Editing a nanobody against a PTS subunit IIA

The binder, a nanobody, covered a helical surface of the PTS lactose/cellobiose transporter subunit IIA from an Erysipelotrichaceae bacterium. Acidic side chains were plentiful there, interspersed with basic, neutral polar and nonpolar ones. Every structure and binding effect described here was computed, not measured.

Target sequence: MNKTVESSITQLIGYAGAARSNYIKAIDAVSDGEEFDKLIAEGDNWYDLAHQAHFRLLKENPEGNLNSFLLMVHAEDQLTSAETFRIIAEKIRTIVIN

Starting nanobody: EVQLVESGGGLVQAGGSLGLSCSASGLTFSSSSMGWYRQAPGKQREFVARISVTGLLRYADTVKGRFTISRDNAKNTVYLQMNSLKPEDTAVYYCSSLDIASNDYWGQGTLVTVSS

Folding the sequences together gives this model.
Amino acid sequence: MNKTVESSITQLIGYAGAARSNYIKAIDAVSDGEEFDKLIAEGDNWYDLAHQAHFRLLKENPEGNLNSFLLMVHAEDQLTSAETFRIIAEKIRTIVIN
Amino acid sequence: EVQLVESGGGLVQAGGSLGLSCSASGLTFSSSSMGWYRQAPGKQREFVARISVTGLLRYADTVKGRFTISRDNAKNTVYLQMNSLKPEDTAVYYCSSLDIASNDYWGQGTLVTVSS
């Protein structure tokens, strides 16, 4: 596996994890609107870095090998997980304030 | 020293439009999430809109479809275009920034008054 590609996939996984962590913390803070909004925004900062890393990987490695493919699938799963928790956090906030 | 300076507030009739801007200095604007909050007299400050570094948008349900947030990284400025204004939109509008290190900064606010 190309060490640059492996490093970029590791960054993507880390950024997606940080995004998800902030979205989960936002759920914990759902009763505090300013804290909730701040945690979503912090999650979005990490999510944006994850998206930038993902775009870079697609641009620089259009042909993957099996190991790169499996790592990329895992990384994309982490992105999807983060997106899911963002949606859940927003839905719970809506339920709480109504 | 970080400074966020809002401008563009004023008096406008219901149904009208108003554009707000917020100039930022002393921060790395291109890596900061930028947003708008508002506070009406006697109420808690509430979220209005936010734009991420890459342009991911988020709006409060009460303003969706009427307000548009945008940013110009070359000018270190975030904008809020407010259309179809209602008396309920009357508030002090605050600019907010948030960097990756979780430092948040706030402007002093600009008053928007929407008359019937």
């Amino acid at each position: 596996m190309n060490k640059t590609v492996e490093s970029s996939i590791t960054q993507l996984i880390g950024y997606a994890g940080a995004a998800r962590s902030n979205y989960i913390k936002a759920i914990d803070a759902v009763s505090d609107g300013e804290e909730f909004d701040k945690l979503i925004a912090e999650g979005d900062n990490w999510y944006d870095l994850a998206h930038q890393a993902h775009f870079r990987l697609l641009k620089e490695n259009p042909e993957g090998n099996l190991n790169s493919f499996l790592l990329m699938v895992h990384a994309e799963d982490q992105l999807t997980s983060a997106e899911t928790f963002r949606i859940i956090a927003e839905k719970i906030r809506t339920i709480v304030i109504n | 020293e970080v400074q966020l300076v809002e401008s563009g507030g004023g008096l406008v009739q219901a149904g009208g439009s108003l554009g707000l801007s917020c100039s930022a200095s002393g921060l790395t604007f291109s890596s900061s999430s930028m947003g708008w909050y508002r506070q009406a007299p006697g109420k808690q400050r509430e979220f209005v809109a936010r734009i991420s570094v890459t342009g991911l948008l988020r709006y409060a349900d009460t303003v969706k479809g009427r307000f548009t947030i945008s940013r110009d990284n070359a000018k270190n400025t975030v904008y809020l275009q407010m259309n179809s204004l209602k008396p309920e939109d009357t508030a002090v509008y605050y600019c907010s920034s948030l960097d990756i290190a979780s430092n948040d900064y706030w402007g002093q606010g600009t008053l928007v008054t929407v008359s019937s």

Residues were numbered sequentially along each chain, without an antibody numbering scheme. Each edit was made to the running best, initially the starting nanobody.

1. S32N, in CDR1, left predicted binding essentially unchanged. Neither the binder's Ser32 nor the larger asparagine kept up any contact with the target, so the new amide apparently had no partner to bond with. The starting design remained the running best.

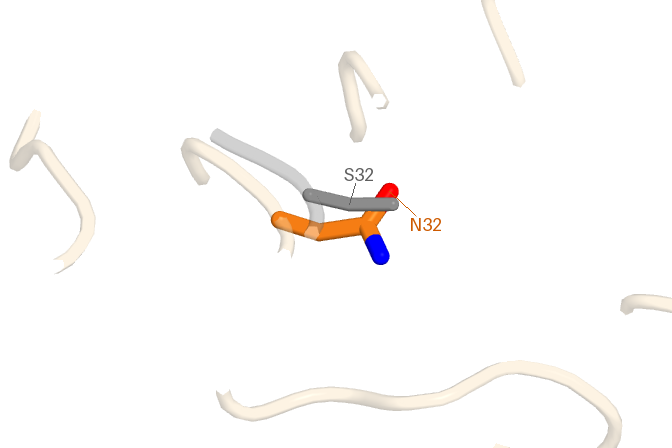
S32N, with no target residue near enough to draw; close-ups show the old side chain in gray, the new one in orange and target residues in blue. Here and below, any dashes link polar atoms that lie close in one sampled model; the text goes by what most predictions agree on, which may be fewer bonds.

2. L56Y, in CDR2, gave a much poorer predicted binder. The binder's Leu56 had rested against the target's Asp44, whereas the tyrosine design could not be docked reliably. A long, rigid ring may not have fitted where the branched leucine did. Leucine was retained.

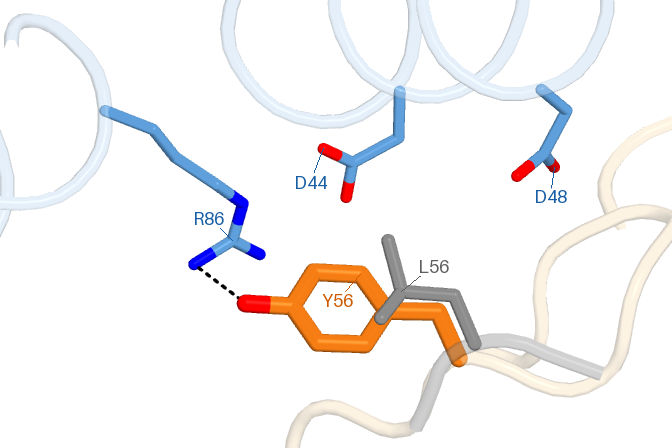
L56Y beside the target's Asp44, Asp48 and Arg86.

3. With V53H, also in CDR2, the modelled interface deteriorated sharply. The binder's Val53 had hydrogen-bonded through its backbone to the target's Asp48, and with histidine no dependable binding geometry emerged. Histidine has the same backbone groups, so its ring may have disturbed the loop's position. The edit was dropped.

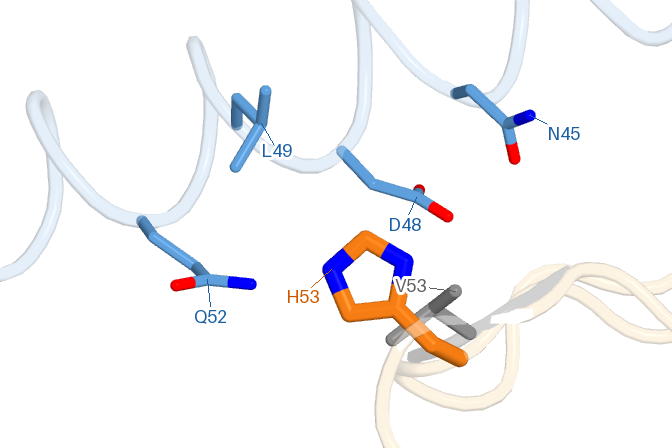
V53H with the target's Asn45, Asp48, Leu49 and Gln52.

4. S33L, in CDR1, was predicted to destabilize the complex greatly. The binder's Ser33 had only grazed the target's Ala41 and Asn45, and the leucine design had no well-defined placement. Such light contact did not guarantee spare room, and leucine was probably too bulky so near the helix. Serine stayed.

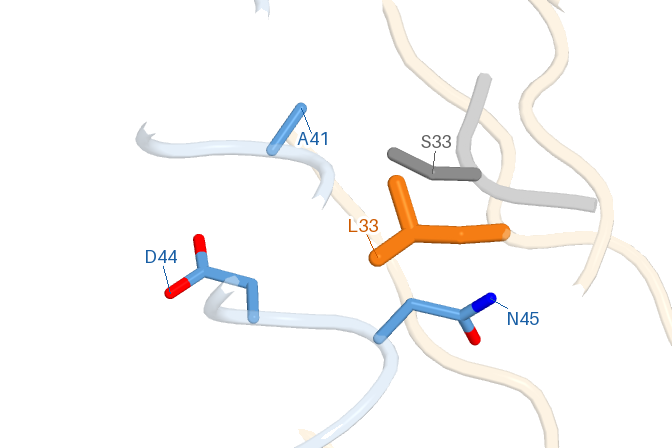
S33L near the target's Ala41, Asp44 and Asn45.

5. R58H, in CDR2, produced a poorer predicted binder. The binder's Arg58 had formed salt bridges with the target's Asp37 and Glu90 and lain against Ile40 and Glu90, despite the like charge of the target's Arg86 nearby. With histidine, the binder's position became uncertain. Being shorter and mostly uncharged, histidine was unlikely to span those carboxylates, and it was not kept.

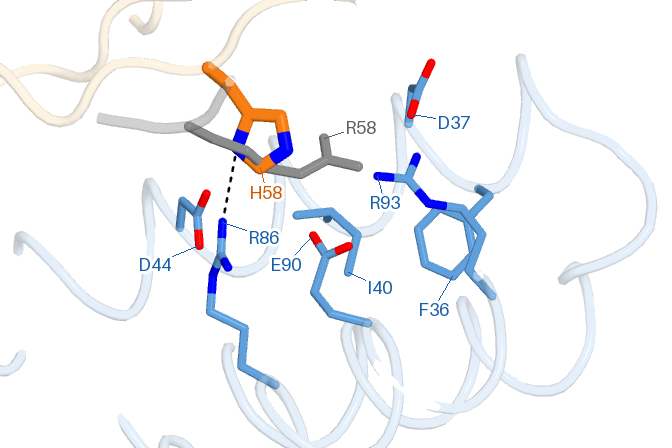
R58H among target residues including Asp37, Ile40, Arg86 and Glu90.

6. The modelled interface deteriorated severely with R58K. Lysine preserved the positive charge that had paired with the target's Asp37 and Glu90, yet yielded no trustworthy arrangement of the complex. The site seemed to need arginine's broad guanidinium group, which can bond in several directions at once. Why lysine fared worse than histidine was unclear, and Arg58 stayed.

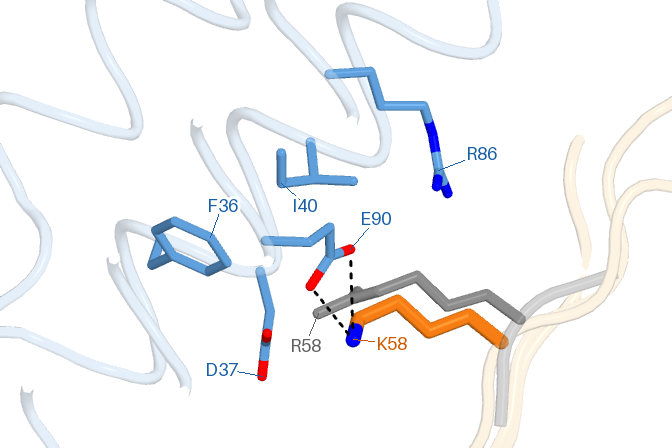
R58K with the target's Asp37, Ile40, Arg86 and Glu90.

7. I100P, in CDR3, made a far poorer predicted binder. The binder's Ile100 had nestled against the target's Asn45, Trp46 and Leu49, a partly hydrophobic patch, and the proline design could not be placed with confidence. Proline offers less nonpolar reach and constrains the backbone, either of which could have been responsible. The starting design was still the running best.

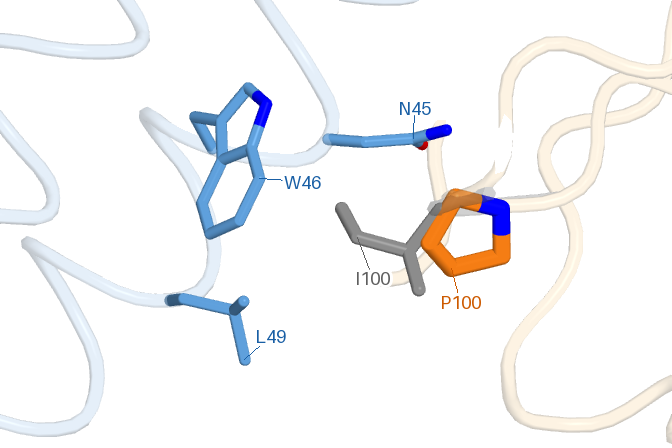
I100P laid onto the earlier design's pose, with the target's Asn45, Trp46 and Leu49.

8. D104L, in CDR3, was predicted to stabilize the complex greatly. The binder's Asp104 had merely brushed the target's Lys38, while leucine lay against both Asp37 and Lys38, and the binder shifted on the helix. The binder's Arg45 and Arg50 gained salt bridges to the target's Asp37 and Asp44, respectively, and its Gln44 met Ile97. Its Phe47 lost contact with Asp37, its Leu56 left Asp44, and its Val53 gave up the backbone bond to Asp48. Removing a negative charge near an acidic surface, while adding a group able to cover the hydrocarbon stem of lysine, plausibly favored the new arrangement. This design became the running best.

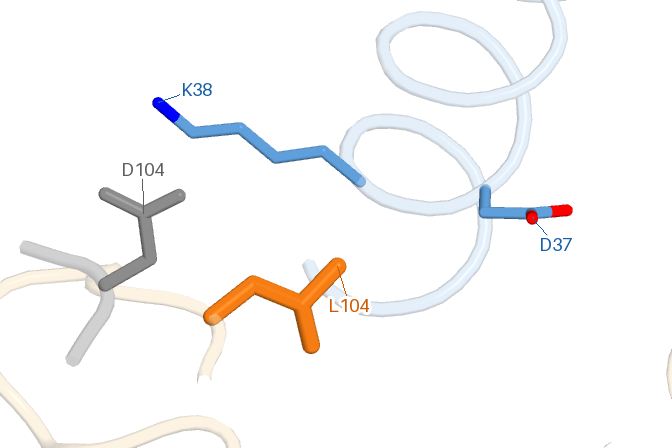
D104L beside the target's Asp37 and Lys38.

9. The modelled interface improved with S52A, in CDR2. The binder's Ser52 had both touched and hydrogen-bonded to the target's Asp48, and alanine kept only the touch. However, the backbone at binder residues Thr54 and Leu56 now bonded to Asp48, and the binder's Arg58 gained a hydrogen bond to the target's Tyr23, though Thr54 lost one to Gln52. Removing the hydroxyl may have freed the carboxylate to engage the loop's main chain. The edit was carried forward with D104L.

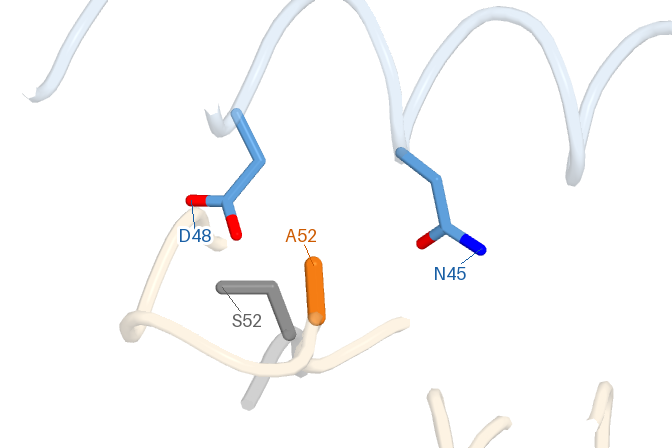
S52A with the target's Asn45 and Asp48.

10. V53H, now on the design carrying Ala52 and Leu104, was predicted to destabilize the complex severely. Valine had only skimmed the target's Asp48, and histidine made no lasting contact. The binder's Thr54 and Leu56 lost their backbone bonds to Asp48, which a new hydrogen bond from the binder's Gln44 to the target's Arg93 did not offset. This suggested that position 53 mattered through its effect on the loop's seating. Valine was retained.

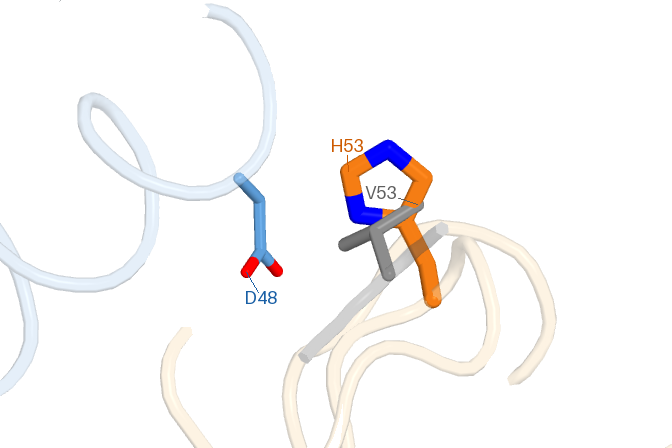
V53H near the target's Asp48.

11. T54N, in CDR2, yielded a much poorer predicted binder. The binder's Thr54 had bonded to the target's Asp48 through both backbone and side chain, while lying against Asp48 and Gln52. The asparagine design found no reliable placement. Its amide could donate hydrogen bonds, but may have been a poor substitute for threonine's partly nonpolar surface. The running best was unchanged.

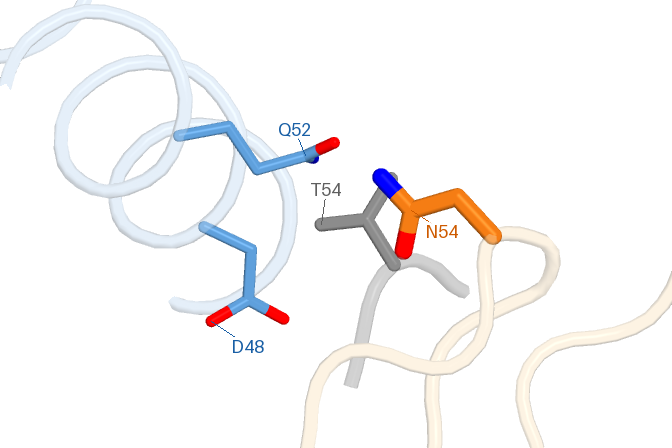
T54N with the target's Asp48 and Gln52.

12. L98Y, in CDR3, caused the modelled interface to deteriorate. The binder's Leu98 had sat against the target's Ala41 and Glu42. Tyrosine kept these contacts, reached Asn45 and hydrogen-bonded to Glu42, and the binder's Leu56 met the target's His51. However, the binder's Ser33 lost a hydrogen bond it had by then formed with Asn45, and its Thr54 lost both the backbone bond to Asp48 and the contact with Gln52. The larger ring seemed to gain locally at the expense of the neighboring loops, and leucine stayed.

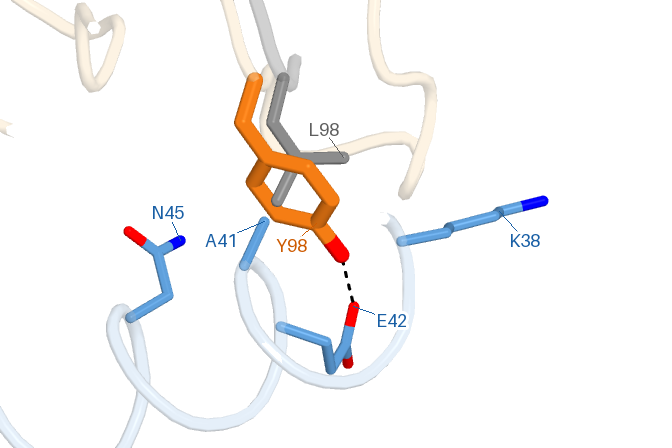
L98Y with the target's Lys38, Ala41, Glu42 and Asn45.

13. Predicted binding was about the same after V53I. Isoleucine lightly brushed the target's Asn45 as well as Asp48, which valine had already skimmed. Unlike histidine, it preserved valine's branched, nonpolar character, which may explain why it was tolerated. With no clear gain, the running best kept valine.

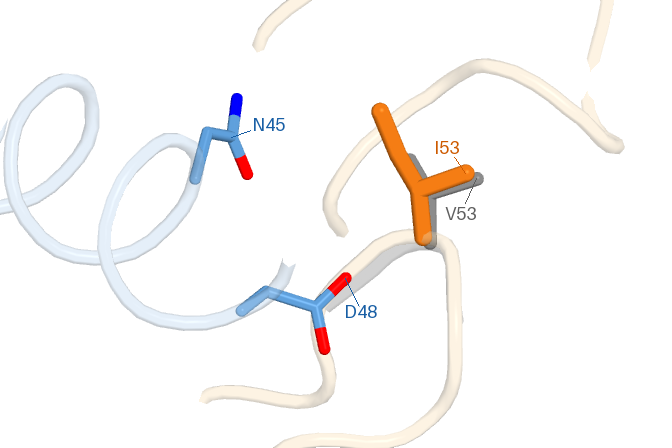
V53I near the target's Asn45 and Asp48.

14. S33G was predicted to destabilize the complex. Glycine could not replace the hydrogen bond from the binder's Ser33 to the target's Asn45 and made no persistent contact. The binder's Leu56 also lost its backbone bond to Asp48, while coming to touch the target's His51. The serine hydroxyl probably helped hold the loops in register, and it was retained.

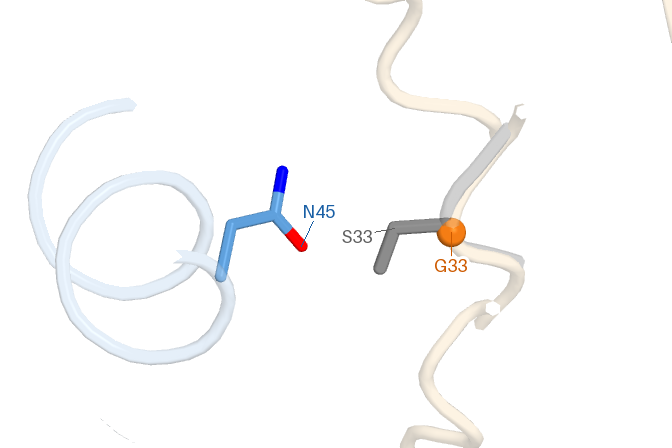
S33G beside the target's Asn45.

15. The S33T design was a far poorer predicted binder. Threonine kept the hydrogen bond to the target's Asn45, and the binder's Gln44 gained one to Arg93. But the binder's Thr54 and Leu56 lost their backbone bonds to Asp48, and Leu56 came away from the target's Tyr47. Together with the leucine and glycine results, this suggested a tight space that suited a hydroxyl but not even an added methyl group. Ser33 stayed.

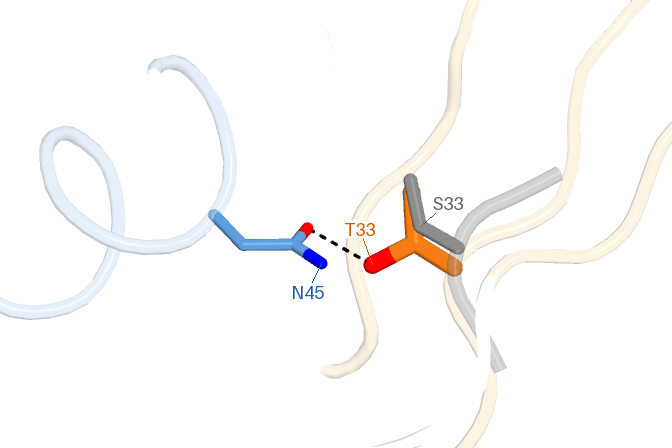
S33T beside the target's Asn45.

16. With T54D, the modelled interface deteriorated greatly. Threonine's hydrogen bonds to the target's Asp48 and its contact with Gln52 gave way to a complex with no dependable geometry. A carboxylate next to Asp48 would be expected to repel it, although neutral asparagine had also fared badly, so charge was probably not the whole explanation. The edit was discarded.

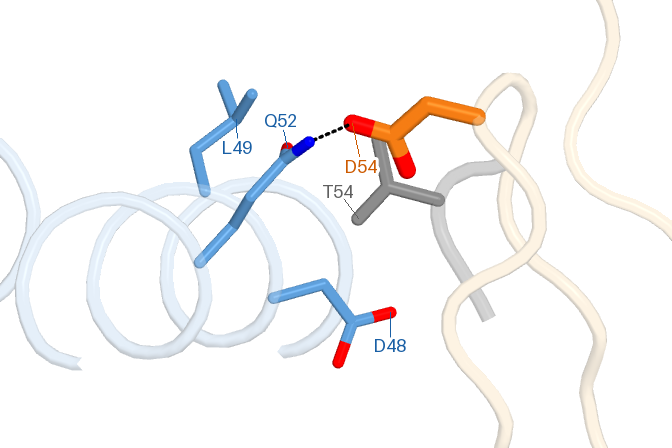
T54D with the target's Asp48, Leu49 and Gln52.

17. T54Y was predicted to stabilize the complex. Tyrosine gave up threonine's side-chain hydrogen bond to the target's Asp48 but kept the backbone bond, and it lay against Leu49 in addition to Asp48 and Gln52. The binder's Val53 also regained its backbone bond to Asp48. The ring apparently supplied nonpolar coverage that asparagine and aspartate could not. This design became the running best.

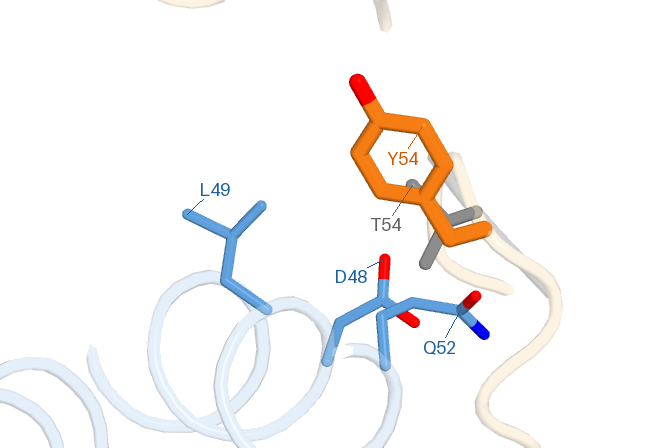
T54Y with the target's Asp48, Leu49 and Gln52.

18. R50S, in CDR2, gave a much poorer predicted binder. The binder's Arg50 had stretched across the target's Ala41 and Asp44 and formed a salt bridge with the latter, although the target's Arg86 was close. With serine, the binder's placement became unreliable. The lost charge pairing and surface contact probably outweighed any relief from repulsion, and arginine was kept.

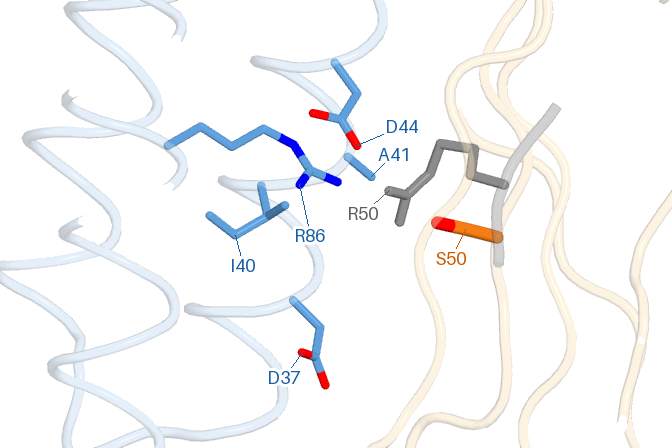
R50S among the target's Asp37, Ile40, Ala41, Asp44 and Arg86.

The best design overall was design 17, carrying S52A+T54Y+D104L. It was a far better predicted binder than the starting nanobody, and its interface was modelled with confidence.

Final nanobody: EVQLVESGGGLVQAGGSLGLSCSASGLTFSSSSMGWYRQAPGKQREFVARIAVYGLLRYADTVKGRFTISRDNAKNTVYLQMNSLKPEDTAVYYCSSLDIASNLYWGQGTLVTVSS

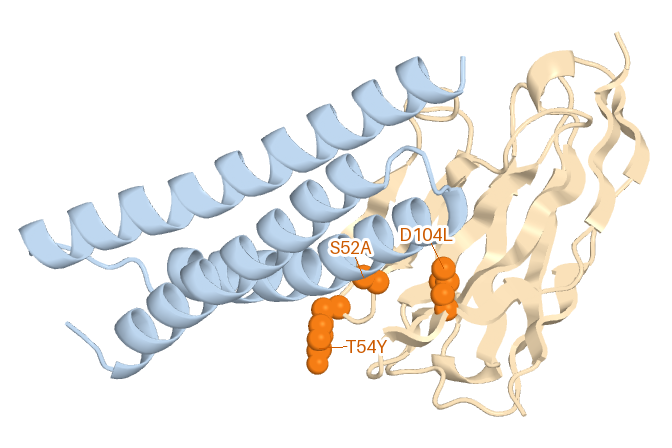
The whole final complex, with the target in pale blue, the binder in pale orange and the side chains that differ from the start as orange spheres.

The predictions favored a binder that met this target's carboxylates with arginines. In the final model, the binder's Arg45 paired with the target's Glu34 and Asp37, Arg50 with Asp44, and Arg58 with Asp44 and Glu83. Only the latter two arginines were edited, and neither tolerated the replacements tried, even lysine at 58 in the starting design.

Around the target's Asp48, the predictions favored hydrogen bonds from the binder's backbone at 53, 54 and 56. The side chains that suited this loop were alanine at 52, valine or isoleucine at 53, tyrosine at 54 to reach the target's Leu49, and leucine at 56. Elsewhere on the binder, they favored serine at 33 for the target's Asn45, leucine at 98 against Ala41 and Glu42, and leucine rather than aspartate at 104 against Lys38.

The binder substitutions to avoid, by these predictions, were glycine or added bulk at 33, histidine at 53, asparagine or aspartate at 54, tyrosine at 56 or 98, and proline at 100. A new local contact was generally a poor trade when it cost the backbone bonds to the target's Asp48.